Scientist: The starting design is an antibody Fv against an interleukin, or perhaps one domain of it, from the turtle group Durocryptodira.

The target is MRGLHALLLVSLLTCFSVRGRRVCGKEAIRVLQNVTKLLGDATDGTLYTPEDITVCMAENLNCFHTELRVIQWEHREHTASLSLLIRHLSQLEKLRTCKTDRQCHPCEGHREQPMPQFLSKLLEQLQWDCWVQGSNMHSCPSWPG

The Fv is VH: QVQLQESGPGLVAPSQSLSITCTVSGFSLTKNSVNWVRQPPGKGLEWLGMIGPFGSATYNSALKSRLSISKDNSKSQVFLKMNSLHTDDTARYYCARKKLHYFAYWGQGTTLTVSS VL: DIVLTQSPASLSASVGETVTITCRASGNIRSYLAWYQQKQGKSPQLLVYYNNKLADGVPSRFSGSGSGTQYSLKINSLQPEDFGSYYCQHLLEPPFTFGGGTKLEIK

Predicted complex (target, then binder):
Amino acid sequence: MRGLHALLLVSLLTCFSVRGRRVCGKEAIRVLQNVTKLLGDATDGTLYTPEDITVCMAENLNCFHTELRVIQWEHREHTASLSLLIRHLSQLEKLRTCKTDRQCHPCEGHREQPMPQFLSKLLEQLQWDCWVQGSNMHSCPSWPG
Amino acid sequence: QVQLQESGPGLVAPSQSLSITCTVSGFSLTKNSVNWVRQPPGKGLEWLGMIGPFGSATYNSALKSRLSISKDNSKSQVFLKMNSLHTDDTARYYCARKKLHYFAYWGQGTTLTVSS
Amino acid sequence: DIVLTQSPASLSASVGETVTITCRASGNIRSYLAWYQQKQGKSPQLLVYYNNKLADGVPSRFSGSGSGTQYSLKINSLQPEDFGSYYCQHLLEPPFTFGGGTKLEIK
């Protein structure tokens, strides 16, 4: 087991420098699940929520962590967990460098959703990303309709 | 229907302390932040601070040493307290409910005059 | 702290003209910008949020635009009721500062 863990770490580092698609957000998922428990439905505000998680991955991740950055100031008791989640999402965004022919929506172009639906969709986004990375799909997921 | 209403002393002497109450209805303080903004006569808007759903407050750094924001969720009230008043603290004081991207609902404001 | 520099401070225009008010931020505010109108003696009223989204009930002659550090409010075909003061505000992070305001006066 130690040899497998060391090999995974070296492989992840190599992917970061060359491709950036082999790492998925397993730790981000765990942090998000904790954030979801801590926040519950504690804000009446709505957040721009990317609906199609299969396209525009980097733009979606940018929208998610930018909206979370605004939330953290209302929930200062949970700043450590929110900041950690934001860092993971920002890092994943930088690693998802697919170009697409389709025009991606700016964050404000998405429907606004209550916090529970926003966090649930973010979970779907991260789970889908992990499925894509684990299935050796090297092409951009925003491929052509 | 969402409402915010400010109440305060109107007139206060310099060096005294201010307490303004924002009474809210139509929404829960356990789910929403409330912000304080002031406007001196003939001048612009100045953000003073906020209190979040869990009770943590954040302040304008220029005023932080003199400000305290607290709330009573069961009474639907938010309190702005300011110590060591100066005449330039004369202003109309507003409370506002923030949505993530804008201040959606504003009270009518209450005027504070600090006179020497 | 992010400072918003709003210009012009004062503007005179005739009914039917198009006017533009600008708001420059001292750092990237990522389109977390709102515009408010304030009539004398009244509370501010939301016009535009998240750079370019109109609030409910706001006439389509109002529009917001910009990105990064540079933002604008445009009022097409100015009406007598558009008379008053205008403020930009950023909502990226505390302090949620306002621009200095623009007083729009009828010529």

How does it sit?

Colleague: All the structures and binding outcomes here are computed, not measured. Numbering is sequential along each chain.

VH faces an acidic surface, with K31, R97 and K98 forming salt bridges to target D41, D44 and E74, respectively. Its CDR-H2 lies along target E74 to H78, while L100 and H101 in CDR-H3 sit between the loop carrying target L47 and Y48 and the helix carrying E67 and I71. VL meets that helix through CDR-L1 and CDR-L3, and reaches target E108 through CDR-L2.

Scientist: Take VH T58→W, in CDR-H2, where threonine hydrogen-bonds to target R76. Is that a gain or a loss for binding?

Colleague: A predicted loss, with no reliable pose. The large indole may be hard to accommodate here.

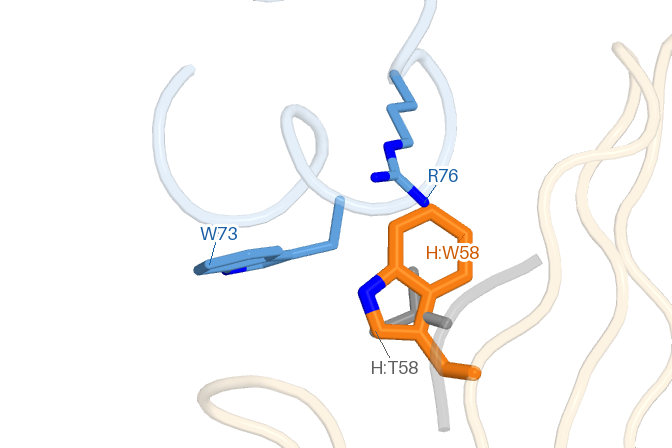
VH T58→W beside target W73 and R76, with the old side chain gray, the new one orange and target residues blue. In every panel, a dashed line is a polar contact in that particular model; only those that persist from model to model count as bonds in the text.

Scientist: VL N52→S changes a CDR-L2 residue that grazes target E108. Would it bind less well than the starting design?

Colleague: No, it is predicted to bind better and becomes the incumbent, the best design so far. Serine makes no lasting target contact, and VH S33 stops packing on target E74, so the contacts don't explain the gain.

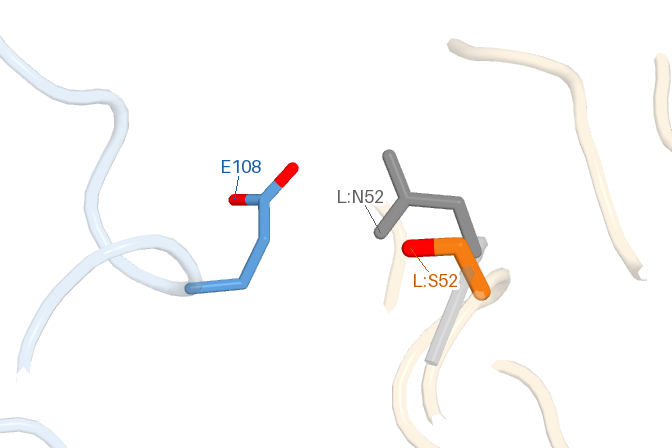
VL N52→S with target E108.

Scientist: VL F96, in CDR-L3, has no consistent target contact. Does F96→Y impair binding?

Colleague: No, predicted binding is left intact, and the incumbent stays. Tyrosine only brushes target W73, so its hydroxyl probably has little to do.

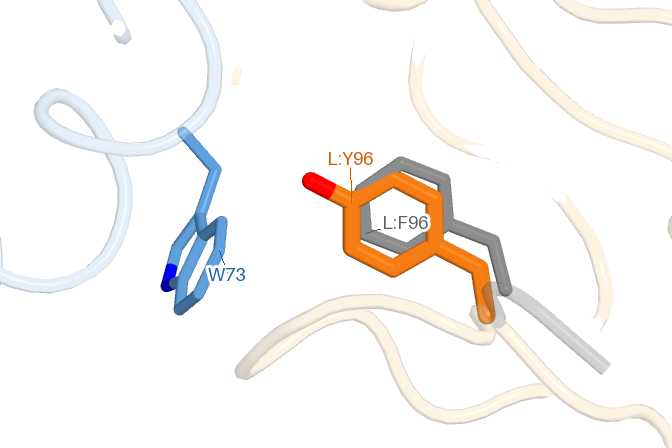
VL F96→Y with target W73.

Scientist: VH K31→L replaces the CDR-H1 lysine paired with target D41. Gain or loss?

Colleague: A large predicted loss, without a dependable pose. Leucine cannot form the salt bridge, and a hydrocarbon side chain likely suits this acidic loop poorly.

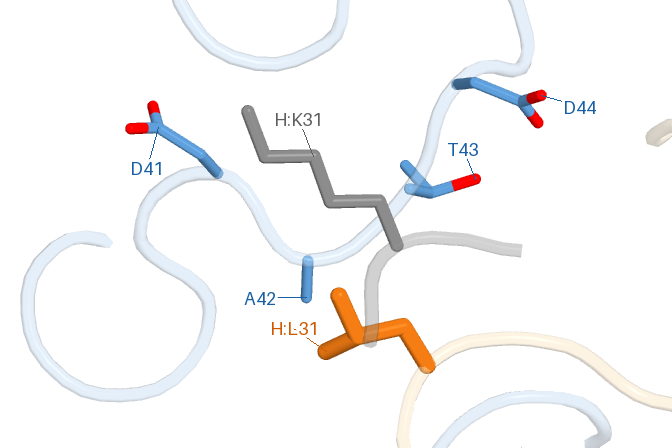
VH K31→L with target D41, A42, T43 and D44.

Scientist: VH S56, in CDR-H2, hydrogen-bonds to target E77, partly through backbone. Would S56→T bind less well than the incumbent?

Colleague: No, about as well in the prediction, so it isn't adopted. Threonine retains those bonds and adds packing on target R76. Keeping a small hydroxyl side chain seems to be enough.

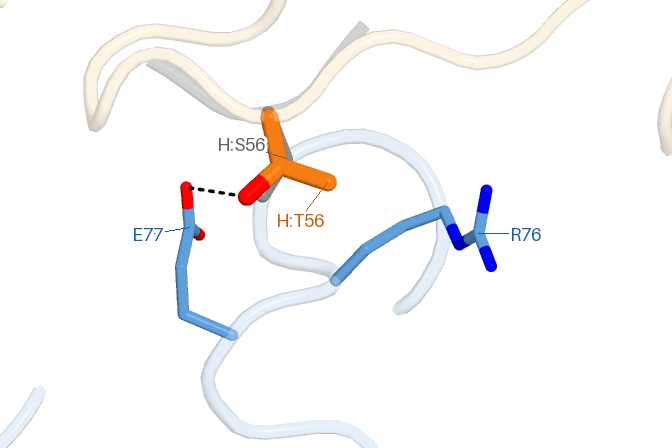
VH S56→T with target R76 and E77.

Scientist: Consider VH F54→M + VH T58→E + VL Y32→W. F54 rests on target A42, H75 and E77, and T58 bonds to target R76. Y32, in CDR-L1, packs on target T66 and V70 and hydrogen-bonds to E67. Does the combination impair binding?

Colleague: Yes, predicted binding is severely impaired, and no clear pose emerges. Tryptophan might crowd the helix, and glutamate adds charge near an acidic surface, but no single replacement can be blamed.

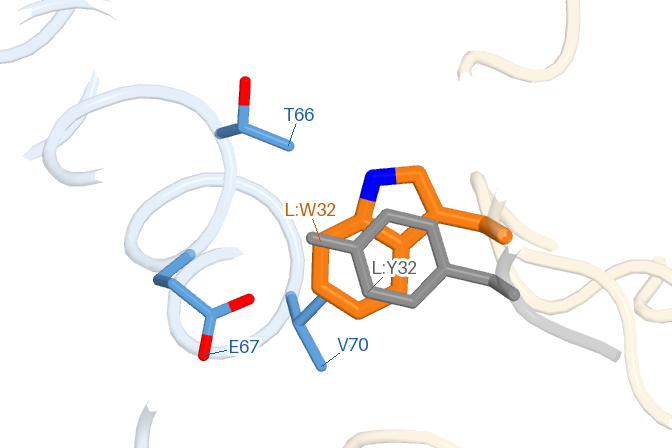
VL Y32→W with target T66, E67 and V70.

Scientist: VH N32→Y + VH F54→K + VL Y32→R changes two of those positions again, plus a CDR-H1 asparagine that skims target D44. Gain or loss?

Colleague: Seemingly a large loss, as modelled, and the pose is uncertain. Charged side chains may fit poorly where aromatic rings provided packing, though the bulk added at VH 32 could also be responsible.

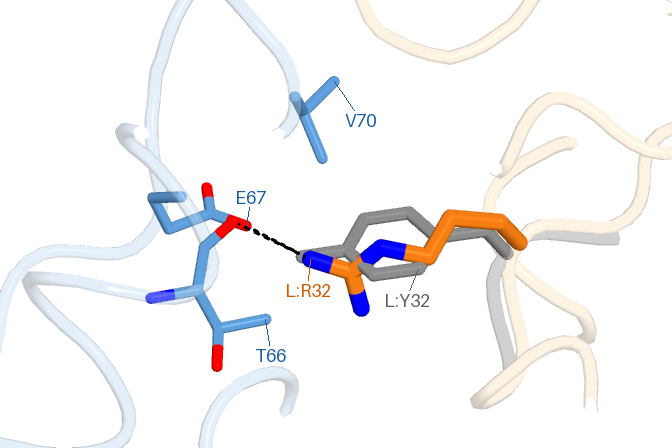
VL Y32→R with target T66, E67 and V70.

Scientist: Would VH T58→I, replacing the threonine bonded to target R76, bind less well than the incumbent?

Colleague: No, it is expected to bind about as well, and threonine stays. Isoleucine packs on R76. VH A57 loses its backbone hydrogen bond to that arginine, while VH L100 gains packing on target G45. The threonine's bond looks dispensable, which points to size as tryptophan's problem.

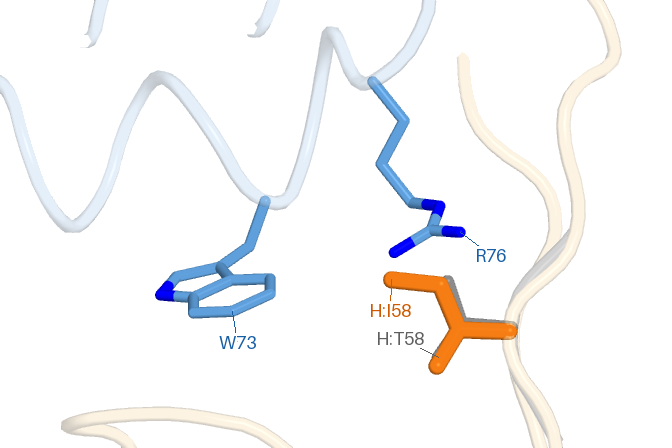
VH T58→I with target W73 and R76.

Scientist: Does VH S56→K, at the serine bonded to target E77, impair binding?

Colleague: Yes, the prediction is weaker binding. Lysine lies against target R76, and the bonds to E77 vanish without a salt bridge replacing them. Serine and threonine presumably place a hydroxyl where the longer lysine cannot put its amine.

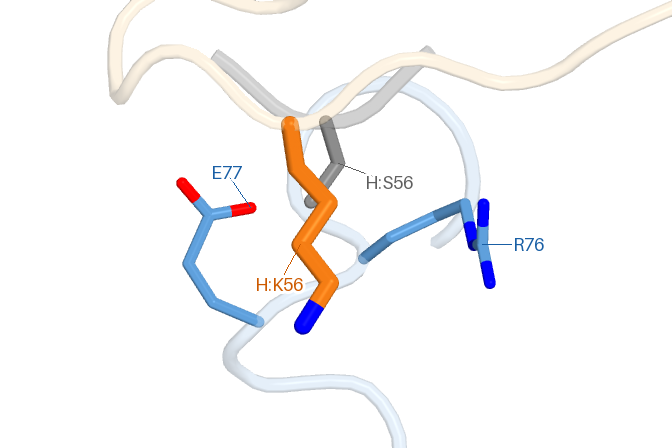
VH S56→K with target R76 and E77.

Scientist: Next is VH F54→L + VH L100→P + VH Y102→K. F54 covers target A42, H75 and E77, L100 packs on target L47, V70 and I71, and Y102 has no regular contact. Gain or loss?

Colleague: A predicted gain, so all three enter the incumbent. L54 packs only on target E77, P100 fits against target G45, L47 and I71, and K102 makes no steady contact. VH S33 regains packing on target E74, and VH H101 adds packing on target E67. Proline may stiffen CDR-H3, and lysine may complement the acidic surface from a distance, but their contributions can't be separated from leucine's.

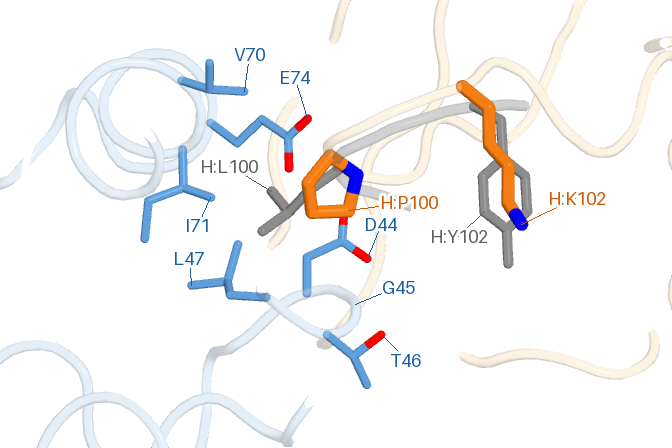
VH L100→P and VH Y102→K with target D44 to L47, V70, I71 and E74.

Scientist: Now VH P100→R + VL Y32→M + VL S52→R. The proline sits on target G45, L47 and I71. The tyrosine packs on target T66 and V70 and bonds to E67 and the helix backbone, and the serine just reaches target E108. Would this bind less well?

Colleague: No, about as well by prediction, so the incumbent stands. R100 keeps the proline's packing, extends it to target V70 and E74, bonds to T43 and forms a salt bridge with E74. R52 pairs with target E108, M32 keeps only the packing, and VL R30 gains contacts with target N62 and H65. However, VH S33, M50 and P53 all lose their packing on target E74, which may offset the new salt bridges.

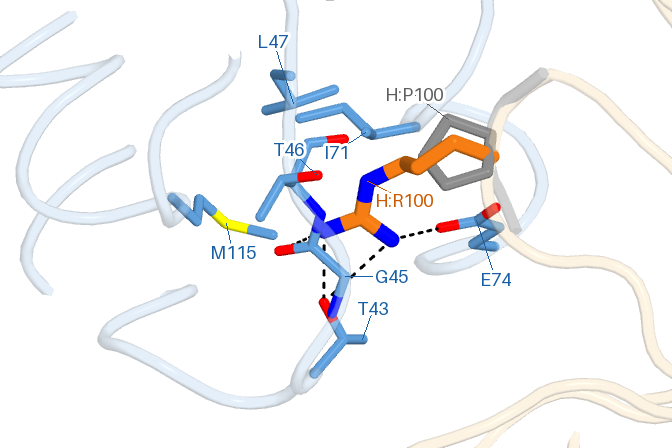
VH P100→R with target T43, G45, L47, I71 and E74.

Scientist: VH H101 packs on target Y48 and E67 and hydrogen-bonds to E67. Does H101→T impair binding?

Colleague: Yes, heavily in the prediction, with no trustworthy pose. Threonine is probably too short to do both of the histidine ring's jobs.

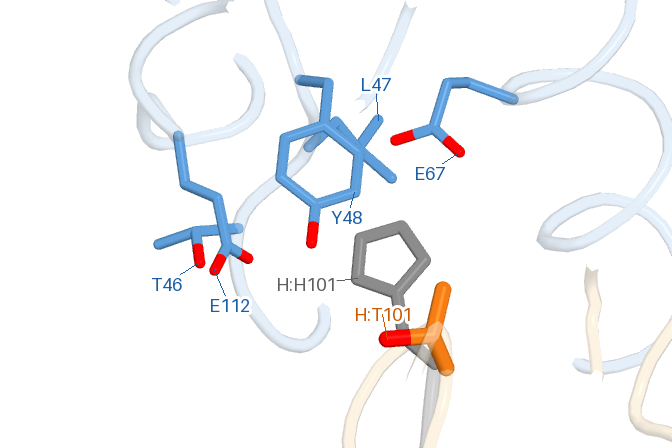
VH H101→T, laid onto the earlier design's pose, with target L47, Y48, E67 and E112.

Scientist: In CDR-H1, K31 pairs with target D41, N32 lightly touches D44, and S33 packs on E74. Is VH K31→Q + VH N32→H + VH S33→Y a gain or a loss?

Colleague: A large computed loss, and the pose shifts. H32 packs on target D44 and Y33 on E74, but Q31 finds no stable partner. VH M50 and P53 come off target E74, and VH S56 loses its backbone bond to E77. Losing the lysine's charge could explain this, as with leucine, though the bulkier neighbours may contribute.

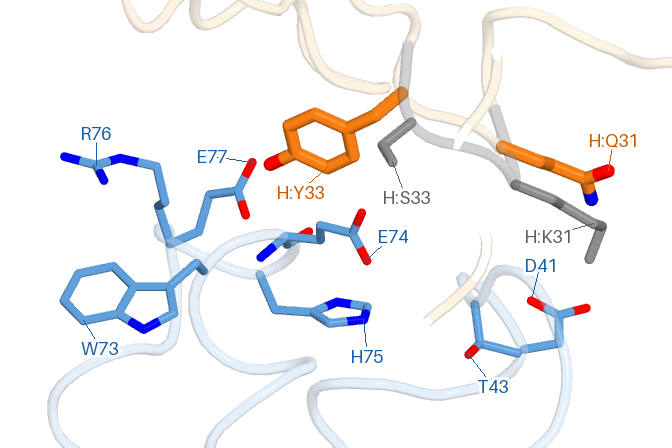
VH S33→Y and VH K31→Q with target D41, T43 and W73 to E77.

Scientist: VH G55, in CDR-H2, only just meets target E77. Would G55→A bind less well?

Colleague: No, predicted binding is about the same, and glycine stays. Alanine's contact is equally faint, though VH K31 gains a backbone bond to target T43. There seems to be room for a methyl but little use for it.

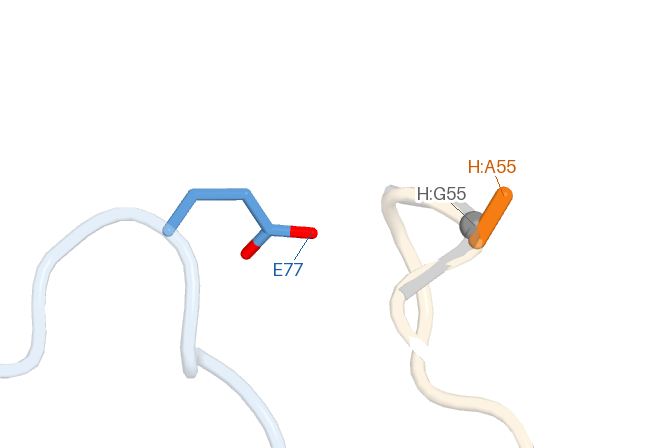
VH G55→A with target E77.

Scientist: VL Y49, a framework residue, grazes target Y48 and E112. Does Y49→M impair binding?

Colleague: Yes, modelled binding is impaired. Methionine holds no target contact, VL K53 loses its bond to the backbone of target E108, and VH P100 comes off target G45. That happens even as VH K31, VH K99 and VL Y50 gain contacts with target T43, D44 and C107, respectively. The ring may help position the neighbouring loops.

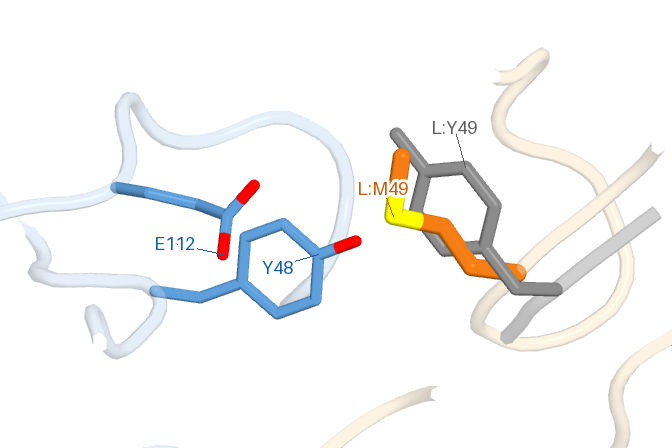
VL Y49→M with target Y48 and E112.

Scientist: VL Y32→I replaces the tyrosine that packs on target T66 and V70 and bonds to E67 and the helix backbone. Gain or loss?

Colleague: A predicted gain, making this the incumbent. Isoleucine keeps the packing without the hydrogen bonds. VL R30 now packs on and bonds to target H65, and VH K31 gains a backbone bond to target T43. R30 also reaches H65 in the methionine variant, so a smaller nonpolar side chain may let CDR-L1 settle against the helix.

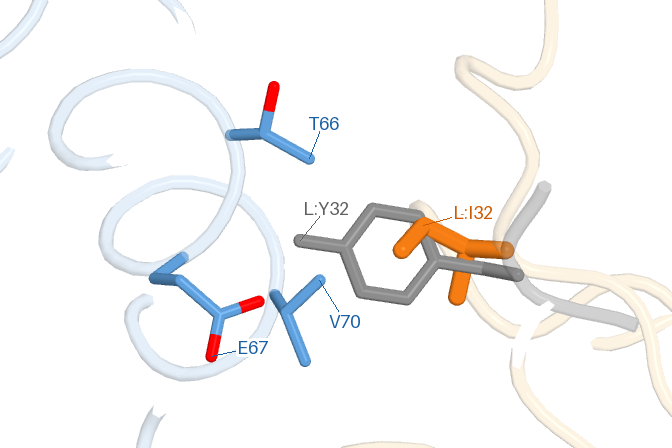
VL Y32→I with target T66, E67 and V70.

Scientist: Which design is best overall?

Colleague: That one, carrying VH F54→L + VH L100→P + VH Y102→K + VL Y32→I + VL N52→S. It is predicted to bind far better than the start, with a confidently modelled interface.

Its sequence is VH: QVQLQESGPGLVAPSQSLSITCTVSGFSLTKNSVNWVRQPPGKGLEWLGMIGPLGSATYNSALKSRLSISKDNSKSQVFLKMNSLHTDDTARYYCARKKPHKFAYWGQGTTLTVSS VL: DIVLTQSPASLSASVGETVTITCRASGNIRSILAWYQQKQGKSPQLLVYYNSKLADGVPSRFSGSGSGTQYSLKINSLQPEDFGSYYCQHLLEPPFTFGGGTKLEIK

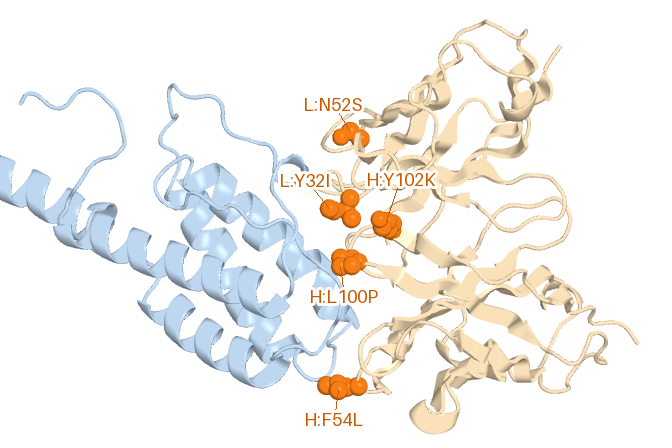
The whole final complex, with the target pale blue, the binder pale orange and side chains that differ from the start as orange spheres.

Scientist: What does this target want from a binder?

Colleague: The predictions favor well-placed positive charges and compact packing. VH K31, R97 and K98 pair with target D41, D44 and E74, although only K31 is tested by replacement. VH 101 favors histidine against target Y48 and E67, VH 56 a small hydroxyl for target E77, and VL 49 its tyrosine.

At VL 32, a modest hydrophobic side chain suits target T66 and V70. Leucine at VH 54 and proline at VH 100 fit, though they are supported only together with lysine at VH 102. Serine is favored at VL 52 for unclear reasons.

The predictions argue against neutralizing VH K31, shortening VH H101, or putting a bulky ring at VH 58. Even on this acidic target they don't reward every added positive charge, particularly one that costs the hydrogen bonds to target E77.